Problems in Antibody Recognition of an Archaeal YggU-Family Protein

The target is ACR, YggU family, from Archaea; the sequence shown may be one domain of it.

Target sequence: MKVNVRVIPNSKKEDIVIDGEKLKIHLKAKAINNEANKSLIELLSEHYNKRKSEIKIVRGLKSRNKVVKIL
Starting antibody Fv, heavy chain then light chain: VH: EVQLQQSGTVLARPGASVKMSCKASGYTFTKDNMHWVKQRPGQGLEWIGTINPSREWTSYNQKFKGKAKLTAVTSASTAYMEVSSLTNEDSAVYYCTRTDKETRIFFVYWGQGTSVTVSS VL: DVLMTQTPLSLPVSLGDQASISCRSSQSRFFENAKKFLEWYLQKPGQSPKLLIYKGSNRASGVPDRFSGSGSGTDFTLKISRVEAEDLGVYYCFQTILTFTFGGGTKLEIK

Co-folded model of the target and the binder:
């Protein structure tokens, strides 16, 4: 399953907002970097009840707009 | 033994808010997500939203965004849902249900439901 | 949003009959491994829903082997090989593709 994700960093609270066919995700991580990507993978693994290894960012590693594959 | 004990029946007026509870026992409350599900009389099930009690992140069905608010108090092993601006369409049974990360099943354990009736 | 269409809405049976309940997802582009995101629930009258099948075909603990789940892509089926009185109630499919969506339900009832 591939989902389009928009990441909003430097948020006070973390949430997932489902916006049509897209996920808008607020993260506490301060910038779009490797730490933000790790936090995103962890949050999505919890949300979809999957292992972290089943969550892969396939596009947009350095972008707020990402494509994430959920196995 | 995992148990989810929900708060009692609520009679409410239109425009009011209701806050209901789901007390968990028999497991570590912060280990698994809590979900809320709505069922109107004689109708099907709708997922409202999810809370992760450890990180307190939430996700919502778009239909319930701004209508329902999910919170948790980890020291009390209790999840809460507040439903605001009540109308007759909010009259329903509301279930809490727990994810199980060991089996990767979403809704393994269910509360008994809280009945909410909104009348003028 | 993903729509989960269940058919039939009502399924009258005699005890001992085989029953078949269909669930179709509106999200064709997610059909790869969609089975892994599919669960089936039974709600008996006056009770909370109970898990029957997870990951499309795995029976939950304590669920009799007369229940079987199958399907792929956008089309999924729950079968009951020999309906018993305790099987009566409303069956829901549930899918976690993008959002979390229940099907509209199928009421299994005696003719």
């Amino acid at each position: 399953m591939k989902v389009n994700v928009r990441v909003i960093p430097n948020s006070k609270k973390e949430d997932i907002v489902i916006d049509g066919e897209k996920l808008k995700i607020h993260l506490k991580a301060k910038a779009i970097n490797n730490e933000a990507n790790k936090s995103l993978i962890e949050l999505l693994s919890e949300h979809y009840n999957k292992r972290k290894s089943e969550i892969k960012i396939v596009r947009g590693l350095k972008s707020r707009n990402k494509v994430v594959k959920i196995l | 033994e995992v148990q989810l004990q929900q708060s009692g029946t609520v009679l409410a007026r239109p425009g009011a808010s209701v806050k209901m509870s789901c007390k968990a026992s028999g497991y570590t409350f912060t280990k698994d997500n809590m979900h809320w599900v709505k069922q109107r009389p004689g109708q099907g099930l709708e997922w409202i939203g999810t809370i992760n009690p450890s990180r307190e992140w939430t996700s919502y069905n778009q239909k319930f965004k701004g209508k329902a608010k999910l919170t948790a108090v980890t020291s009390a092993s209790t999840a809460y849902m507040e439903v605001s601006s009540l109308t007759n369409e909010d009259s329903a049974v509301y279930y809490c249900t727990r994810t199980d990360k060991e089996t990767r099943i979403f809704f393994v354990y269910w509360g008994q439901g809280t009945s909410v009736t909104v009348s003028s | 949003d993903v729509l989960m269409t269940q058919t039939p809405l009502s399924l009258p049976v005699s005890l001992g009959d085989q029953a078949s309940i269909s669930c179709r997802s509106s999200q064709s582009r997610f059909f790869e491994n969609a089975k892994k995101f599919l669960e089936w629930y039974l709600q008996k009258p006056g009770q909370s829903p109970k898990l029957l099948i997870y990951k499309g075909s795995n029976r939950a603990s304590g669920v009799p082997d007369r229940f079987s789940g199958s399907g792929s892509g956008t089309d999924f089926t729950l079968k009951i090989s020999r309906v018993e009185a305790e099987d009566l109630g409303v069956y829901y499919c549930f899918q976690t593709i993008l959002t979390f969506t229940f099907g509209g339900g199928t009421k299994l009832e005696i003719k």

Structures and outcomes alike are computed by a prediction model, not measured, and no experiment has confirmed any of them. H: and L: mark the antibody's heavy and light chains, each numbered sequentially as shown.

1. Problem. In CDR-H2, H:Arg55 forms salt bridges with target Glu14, Glu42 and Glu46 and a hydrogen bond with target Ser39. The replacement is H:R55L. Would this variant bind the target less well than the incumbent, here the starting design? Solution. Yes, far less well, by prediction, so the starting design stays. H:Leu55 has no lasting contact with the target, and H:Trp57 loses its hydrogen bond to Glu46. H:Lys101 gains a salt bridge with Glu46, evidently not enough. The likely reason is charge: leucine cannot pair with acids.

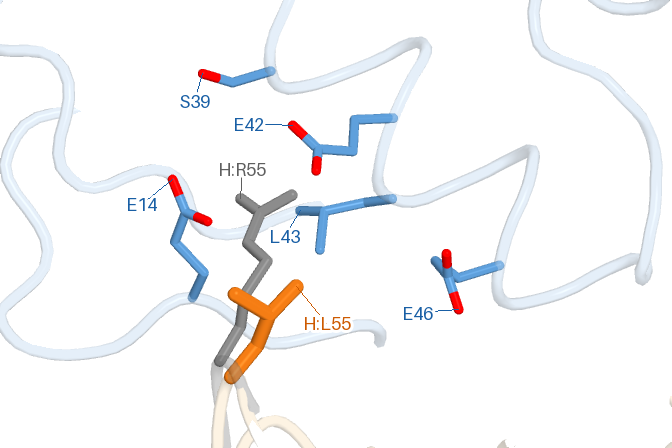
H:R55L, with the old side chain in gray, the new one in orange, and target Glu14, Ser39, Glu42, Leu43 and Glu46 in blue. The close-ups each come from a single predicted structure, whose polar contacts are dashed; only those that persist from model to model count as bonds in the text.

2. Problem. In CDR-H3, H:Arg104 packs against target Asn49 and Arg51 and hydrogen-bonds to the backbone of Lys50, but its positive charge lies close to that of Arg51. The replacement is H:R104Q. Would one anticipate this variant to bind less well than the incumbent? Solution. No; better binding is predicted, and H:Gln104 is carried forward. The glutamine hydrogen-bonds to target Glu54, while its backbone bonds to Asn49. Plausibly, a neutral polar side chain helps by removing the like-charge contact with Arg51.

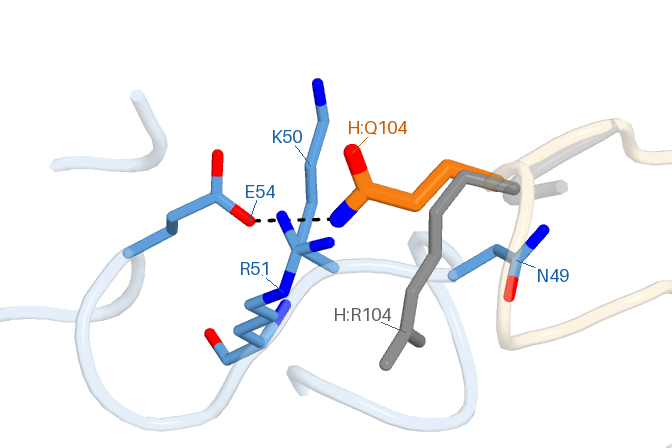
H:R104Q beside target Asn49, Lys50, Arg51 and Glu54.

3. Problem. L:Glu32, in CDR-L1, has no lasting contact with the target. The replacement is L:E32D. Tell me what it does to affinity for the target. Solution. It leaves predicted affinity about unchanged, and the incumbent stays. L:Asp32 makes no lasting contact either. The acid is merely shortened, at a place that seems to lie outside the working interface.

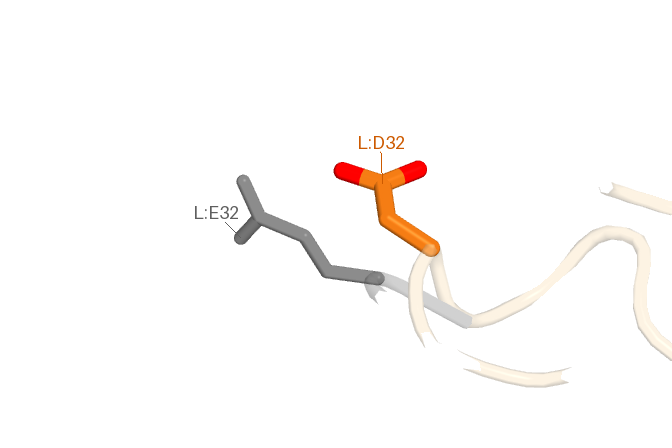
L:E32D, with no target residue close enough to be drawn.

4. Problem. Two replacements arrive together: H:R55N and L:F37M. H:Arg55 pairs with target Glu14 and Glu42 and hydrogen-bonds to Ser39; L:Phe37, in CDR-L1, packs against target Met1, Lys50, Ile70 and Leu71. Would you please tell me where this variant stands relative to the incumbent? Solution. Far behind it, by prediction, and neither replacement is kept. H:Asn55 holds no lasting contact, whereas L:Met37 loses only Leu71. A neutral side chain at H:55 again forfeits the salt bridges, a likely cause, though the pair cannot divide the blame.

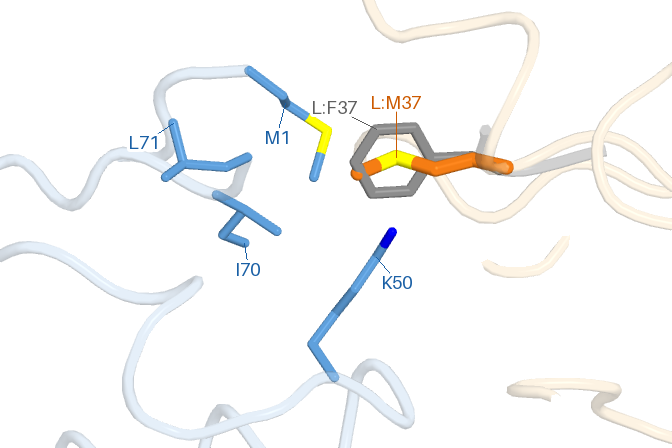
L:F37M beside target Met1, Lys50, Ile70 and Leu71.

5. Problem. H:Asn33, in CDR-H1, hydrogen-bonds to the backbone of target Glu46. The replacement is H:N33K. Is binding impaired by it? Solution. No, predicted binding is about preserved, and the incumbent stays. H:Lys33 keeps that hydrogen bond and adds a salt bridge with Glu46. Meanwhile, H:Arg55 loses its salt bridges with Glu14 and Glu42 and its bond to Ser39. The new charge pair may simply be offset by those losses.

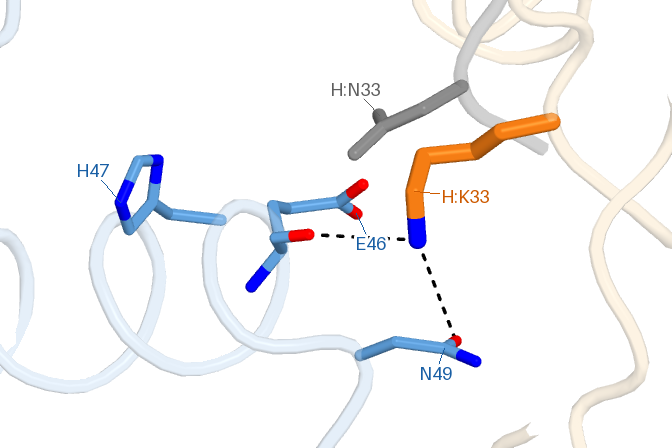
H:N33K beside target Glu46, His47 and Asn49.

6. Problem. Another pair: H:W57T and L:F37L. H:Trp57, in CDR-H2, packs against target Glu14, Ile16, Leu43, Glu46 and His47 and hydrogen-bonds to Glu46; L:Phe37 packs against Met1, Lys50, Ile70 and Leu71. What is the net effect on binding when the incumbent is altered this way? Solution. A large net loss in predicted binding; both replacements are dropped. H:Thr57 packs only against Glu14, Asp15 and Leu43, and L:Leu37 only against Met1. Both new side chains are smaller and lack an aromatic ring, which may explain the lost packing, but this variant cannot say which matters more.

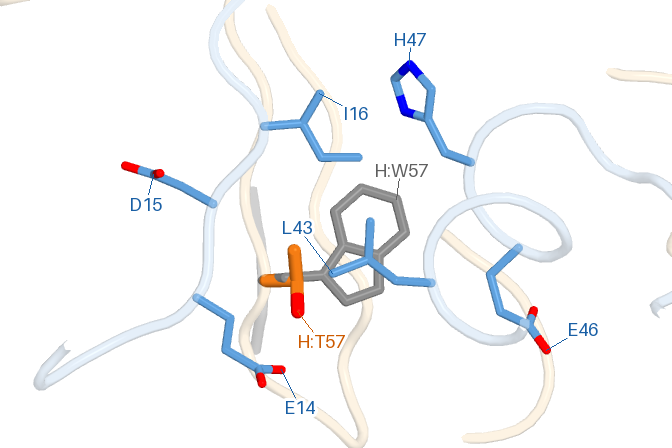
H:W57T beside target Glu14, Asp15, Ile16, Leu43, Glu46 and His47.

7. Problem. The replacements are L:F31I and L:T99V. L:Phe31, in CDR-L1, packs against target Met1; L:Thr99, in CDR-L3, packs against target Ile18. Would this variant bind less well than the incumbent? Solution. No, about as well, by prediction, and the incumbent stays. L:Ile31 still packs against Met1 and L:Val99 against Ile18. Nonpolar side chains probably suit these nonpolar neighbors just as well.

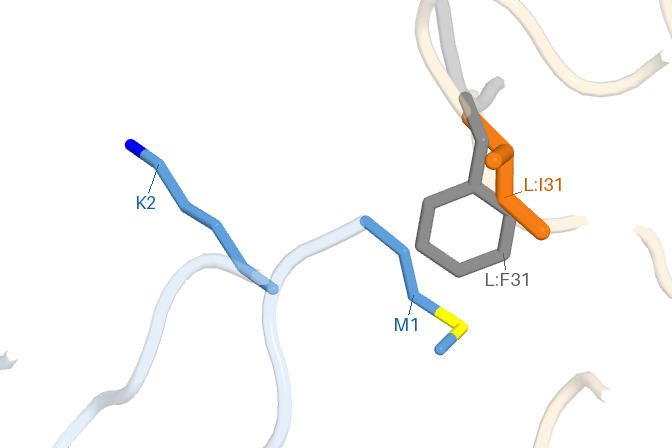
L:F31I beside target Met1 and Lys2.

8. Problem. The replacements are H:S54R and L:I97T. H:Ser54, in CDR-H2, has no lasting target contact; L:Ile97, in CDR-L3, packs against target Met1. Would one anticipate weaker binding than the incumbent's? Solution. No; better binding is predicted, and both replacements are carried forward. H:Arg54 forms salt bridges with target Glu42 and Glu46. L:Thr97 still packs against Met1, and its backbone hydrogen-bonds to Tyr48. A second arginine facing acidic residues is a likely contributor, but the two replacements were not tested apart.

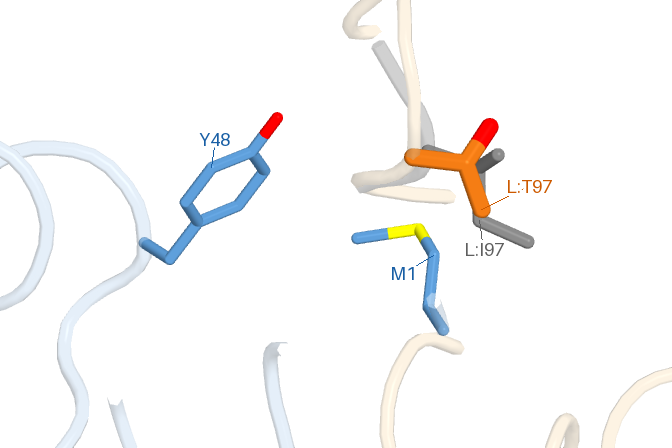
L:I97T beside target Met1 and Tyr48.

9. Problem. H:Lys101, in CDR-H3, makes only slight contact with target Asn49. The replacement is H:K101R. Tell me what it does to affinity. Solution. It leaves predicted affinity about unchanged, so the incumbent stays. H:Arg101 hydrogen-bonds to Ser45 and to the backbone of Ser45 and Lys50, and packs against Asn49. The contacts do not explain why so many additions bring no gain.

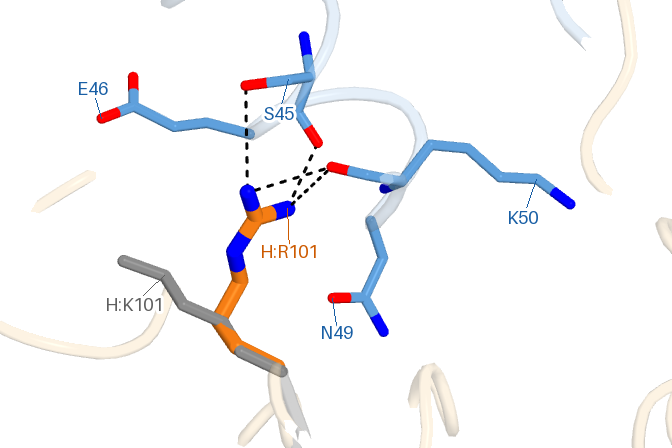
H:K101R beside target Ser45, Glu46, Asn49 and Lys50.

10. Problem. H:Ile105, in CDR-H3, reaches target Asn49 through a hydrogen bond from its own backbone. The replacement is H:I105S. Would you please tell me where this variant stands relative to the incumbent? Solution. About level with it, by prediction; the incumbent stays. H:Ser105 makes the same backbone bond. Since the backbone does the work, the side chain may matter little.

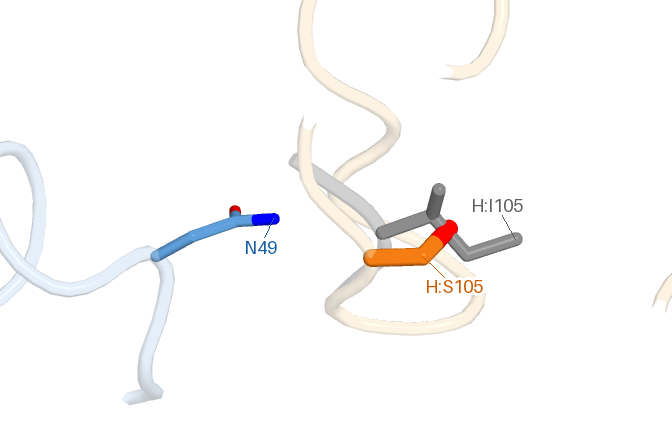
H:I105S beside target Asn49.

11. Problem. H:Trp57 packs against target Glu14, Ile16, Leu43, Glu46 and His47 and hydrogen-bonds to Glu46. The replacement is H:W57L, on its own. Is binding impaired? Solution. No, predicted binding is about preserved, though the incumbent stays. H:Leu57 packs against Glu14, Asp15, Ile16 and Leu43 but gives up Glu46 and His47. Leucine is nonpolar and fairly large, which may be enough here.

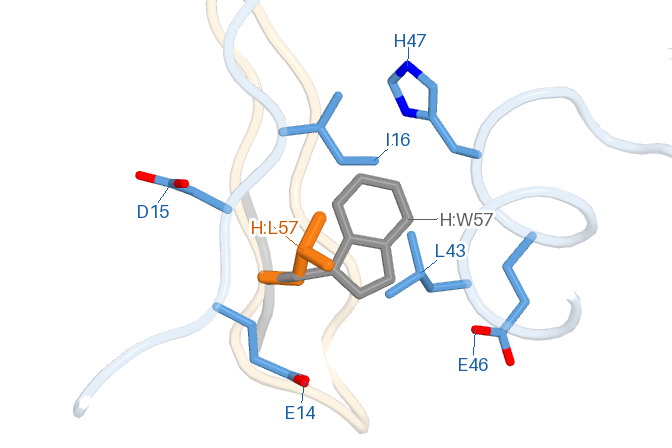
H:W57L beside target Glu14, Asp15, Ile16, Leu43, Glu46 and His47.

12. Problem. H:Ser59, in CDR-H2, has only slight contact with target Ile16 and His47. The replacement is H:S59Y. What is the net effect on binding? Solution. About none, by prediction, and the incumbent stays. H:Tyr59 packs against Ile16, Leu23 and His47. Elsewhere, H:Trp57 loses its hydrogen bond to Glu46, and L:Phe31 and L:Thr99 lose their packing. The larger side chain's gains may be cancelled by these losses.

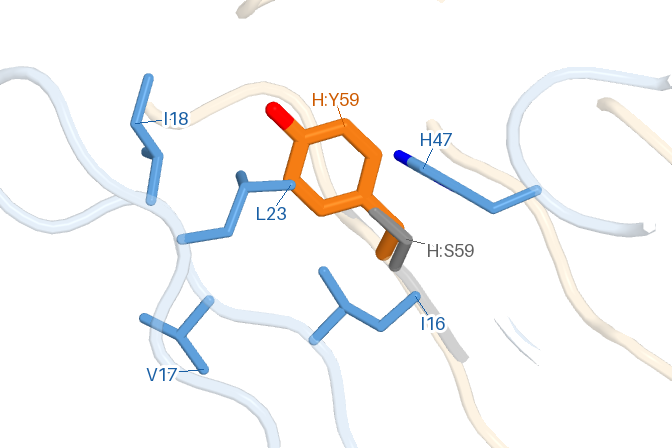
H:S59Y beside target Ile16, Val17, Ile18, Leu23 and His47.

13. Problem. H:Glu56, in CDR-H2, only grazes target Glu14. The replacement is H:E56D. Would this variant bind less well than the incumbent? Solution. No, about as well, by prediction; the incumbent stays. The backbone of H:Asp56 hydrogen-bonds to target Lys13. The negative charge is unchanged, so a small effect is unsurprising.

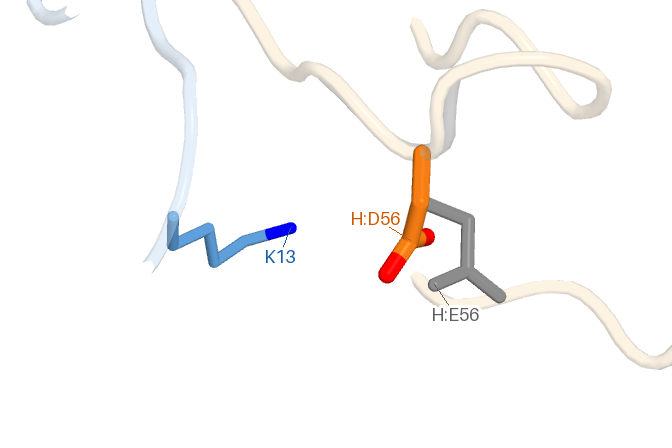
H:E56D beside target Lys13.

14. Problem. The replacements are H:R55D and H:I105L. H:Arg55 pairs with target Glu14 and Glu42, hydrogen-bonds to Ser39 and its backbone, and packs against Leu43; H:Ile105 uses its backbone to bond to Asn49. Would one anticipate weaker binding than the incumbent's? Solution. Yes, far weaker binding is predicted, and neither replacement is kept. H:Asp55 has no lasting contact, and H:Arg54 loses both its salt bridges. H:Leu105 keeps the backbone bond. Aspartate probably repels the target's acids, though the two replacements were made together.

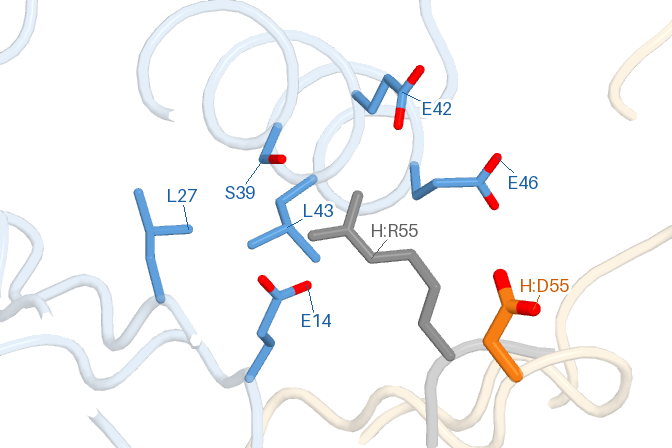
H:R55D beside target Glu14, Leu27, Ser39, Glu42, Leu43 and Glu46.

15. Problem. H:Lys101 makes slight contact with target Asn49. The replacement is H:K101F. Tell me what it does to affinity. Solution. It leaves predicted affinity about unchanged; the incumbent stays. H:Phe101 packs against Glu46 and Asn49, and its backbone hydrogen-bonds to Arg51. H:Arg55 loses its packing on Leu43 and its bond to the backbone of Ser39, while H:Asp100 loses a backbone bond to Asn49. Gains and losses may balance.

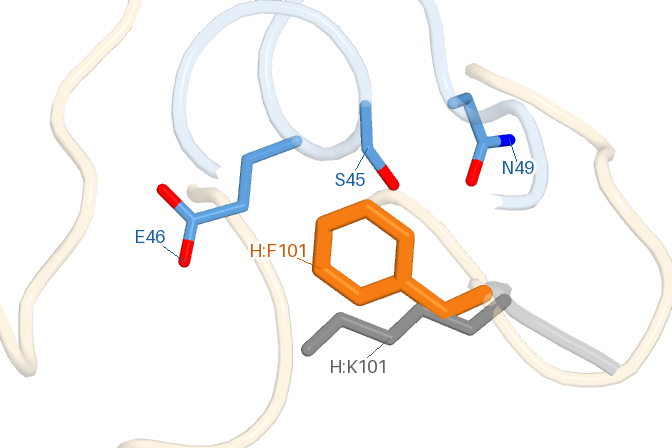
H:K101F beside target Ser45, Glu46 and Asn49.

16. Problem. L:Phe37 packs against target Met1, Lys50 and Ile70. The replacement is L:F37L, on its own. Would you please tell me where this variant stands relative to the incumbent? Solution. Behind it, by prediction, so phenylalanine stays. L:Leu37 retains only slight contact with Lys50; L:Thr97 also loses Met1, and L:Phe100 loses Tyr48. Leucine is smaller and has no aromatic ring, so it probably fills this site less well.

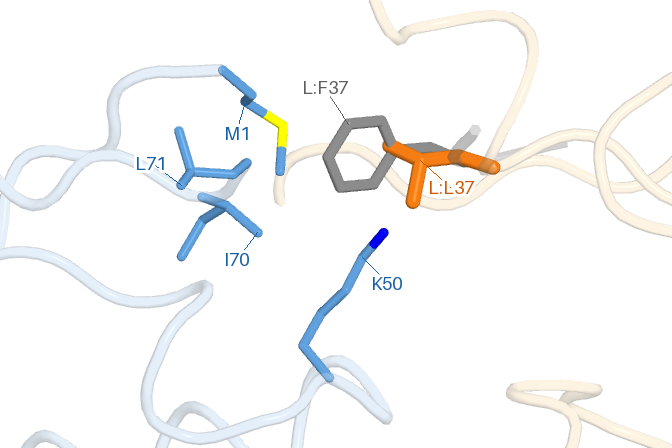
L:F37L beside target Met1, Lys50, Ile70 and Leu71.

17. Problem. L:Phe100, in CDR-L3, packs against target His47 and Tyr48. The replacement is L:F100Y. Is binding impaired? Solution. No, predicted binding is about preserved, and the incumbent stays. L:Tyr100 packs against His47 and hydrogen-bonds to both its side chain and its backbone, but no longer packs against Tyr48. Tyrosine keeps the aromatic ring, and its added polarity appears to bring no net advantage.

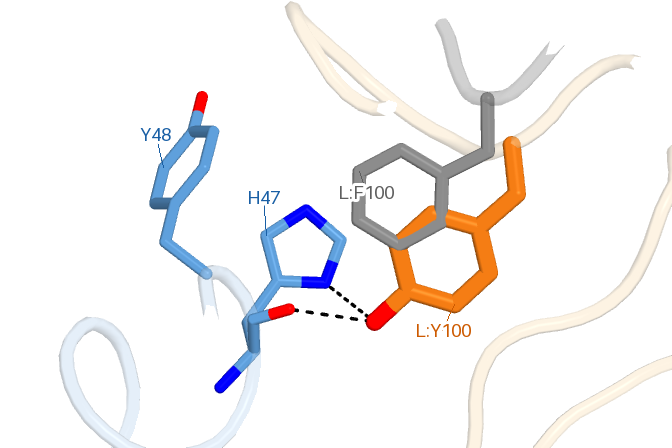
L:F100Y beside target His47 and Tyr48.

18. Problem. The replacements are H:K101R and L:F31S. H:Lys101 touches target Asn49 slightly; L:Phe31 packs against Met1. What is the net effect on binding? Solution. About none, by prediction, and the incumbent stays. H:Arg101 hydrogen-bonds to Ser45 and to the backbone of Ser45 and Lys50, and packs against Glu46. L:Ser31 has no lasting contact, perhaps because it is small and polar. Losing the Met1 contact seems tolerable, at least in this pairing.

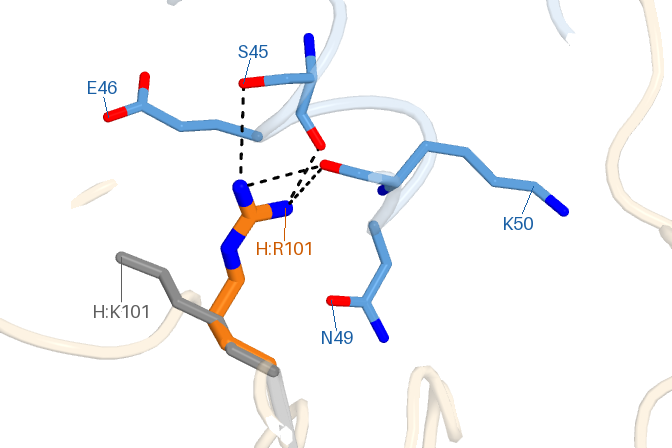
H:K101R beside target Ser45, Glu46, Asn49 and Lys50.

The overall best is therefore the incumbent carrying H:R104Q, H:S54R and L:I97T, predicted to bind far better than the starting design.

Final antibody Fv, heavy chain then light chain: VH: EVQLQQSGTVLARPGASVKMSCKASGYTFTKDNMHWVKQRPGQGLEWIGTINPRREWTSYNQKFKGKAKLTAVTSASTAYMEVSSLTNEDSAVYYCTRTDKETQIFFVYWGQGTSVTVSS VL: DVLMTQTPLSLPVSLGDQASISCRSSQSRFFENAKKFLEWYLQKPGQSPKLLIYKGSNRASGVPDRFSGSGSGTDFTLKISRVEAEDLGVYYCFQTTLTFTFGGGTKLEIK

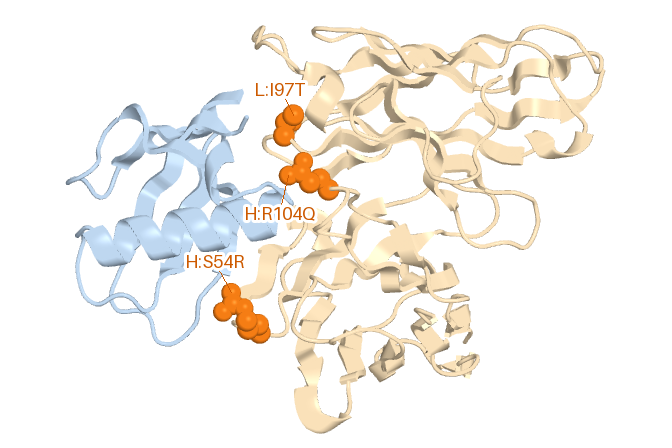
The whole final complex, with the target in pale blue, the binder in pale orange, and the side chains that differ from the start as orange spheres.

What does this target want from a binder? Above all, the predictions favor positive charge facing Glu14, Glu42 and Glu46. Arginine at H:55 is the clearest case: leucine alone, and asparagine or aspartate in pairs, all come with large predicted losses. Arginine at H:54 fits the same pattern, although it arrived with L:I97T. Near target Arg51, a neutral polar side chain at H:104 is favored over arginine.

Around Met1, Lys50 and Ile70, the predictions favor phenylalanine at L:37; leucine alone weakens binding, and methionine was tried only alongside a damaging change. At H:57, tryptophan or leucine serves, while threonine is doubtful, having been tried only with L:F37L. At L:100, either aromatic tried will do.

Other positions are forgiving. H:33, H:56, H:59, H:101 and L:32 accept the replacements tried, as does H:105 with serine, and L:31 and L:99 in the combinations tested. New contacts there bring no predicted gain, so a longer contact list is not in itself a better design. Avoid removing the positive charge at H:55, placing another beside Arg51, or shrinking L:Phe37.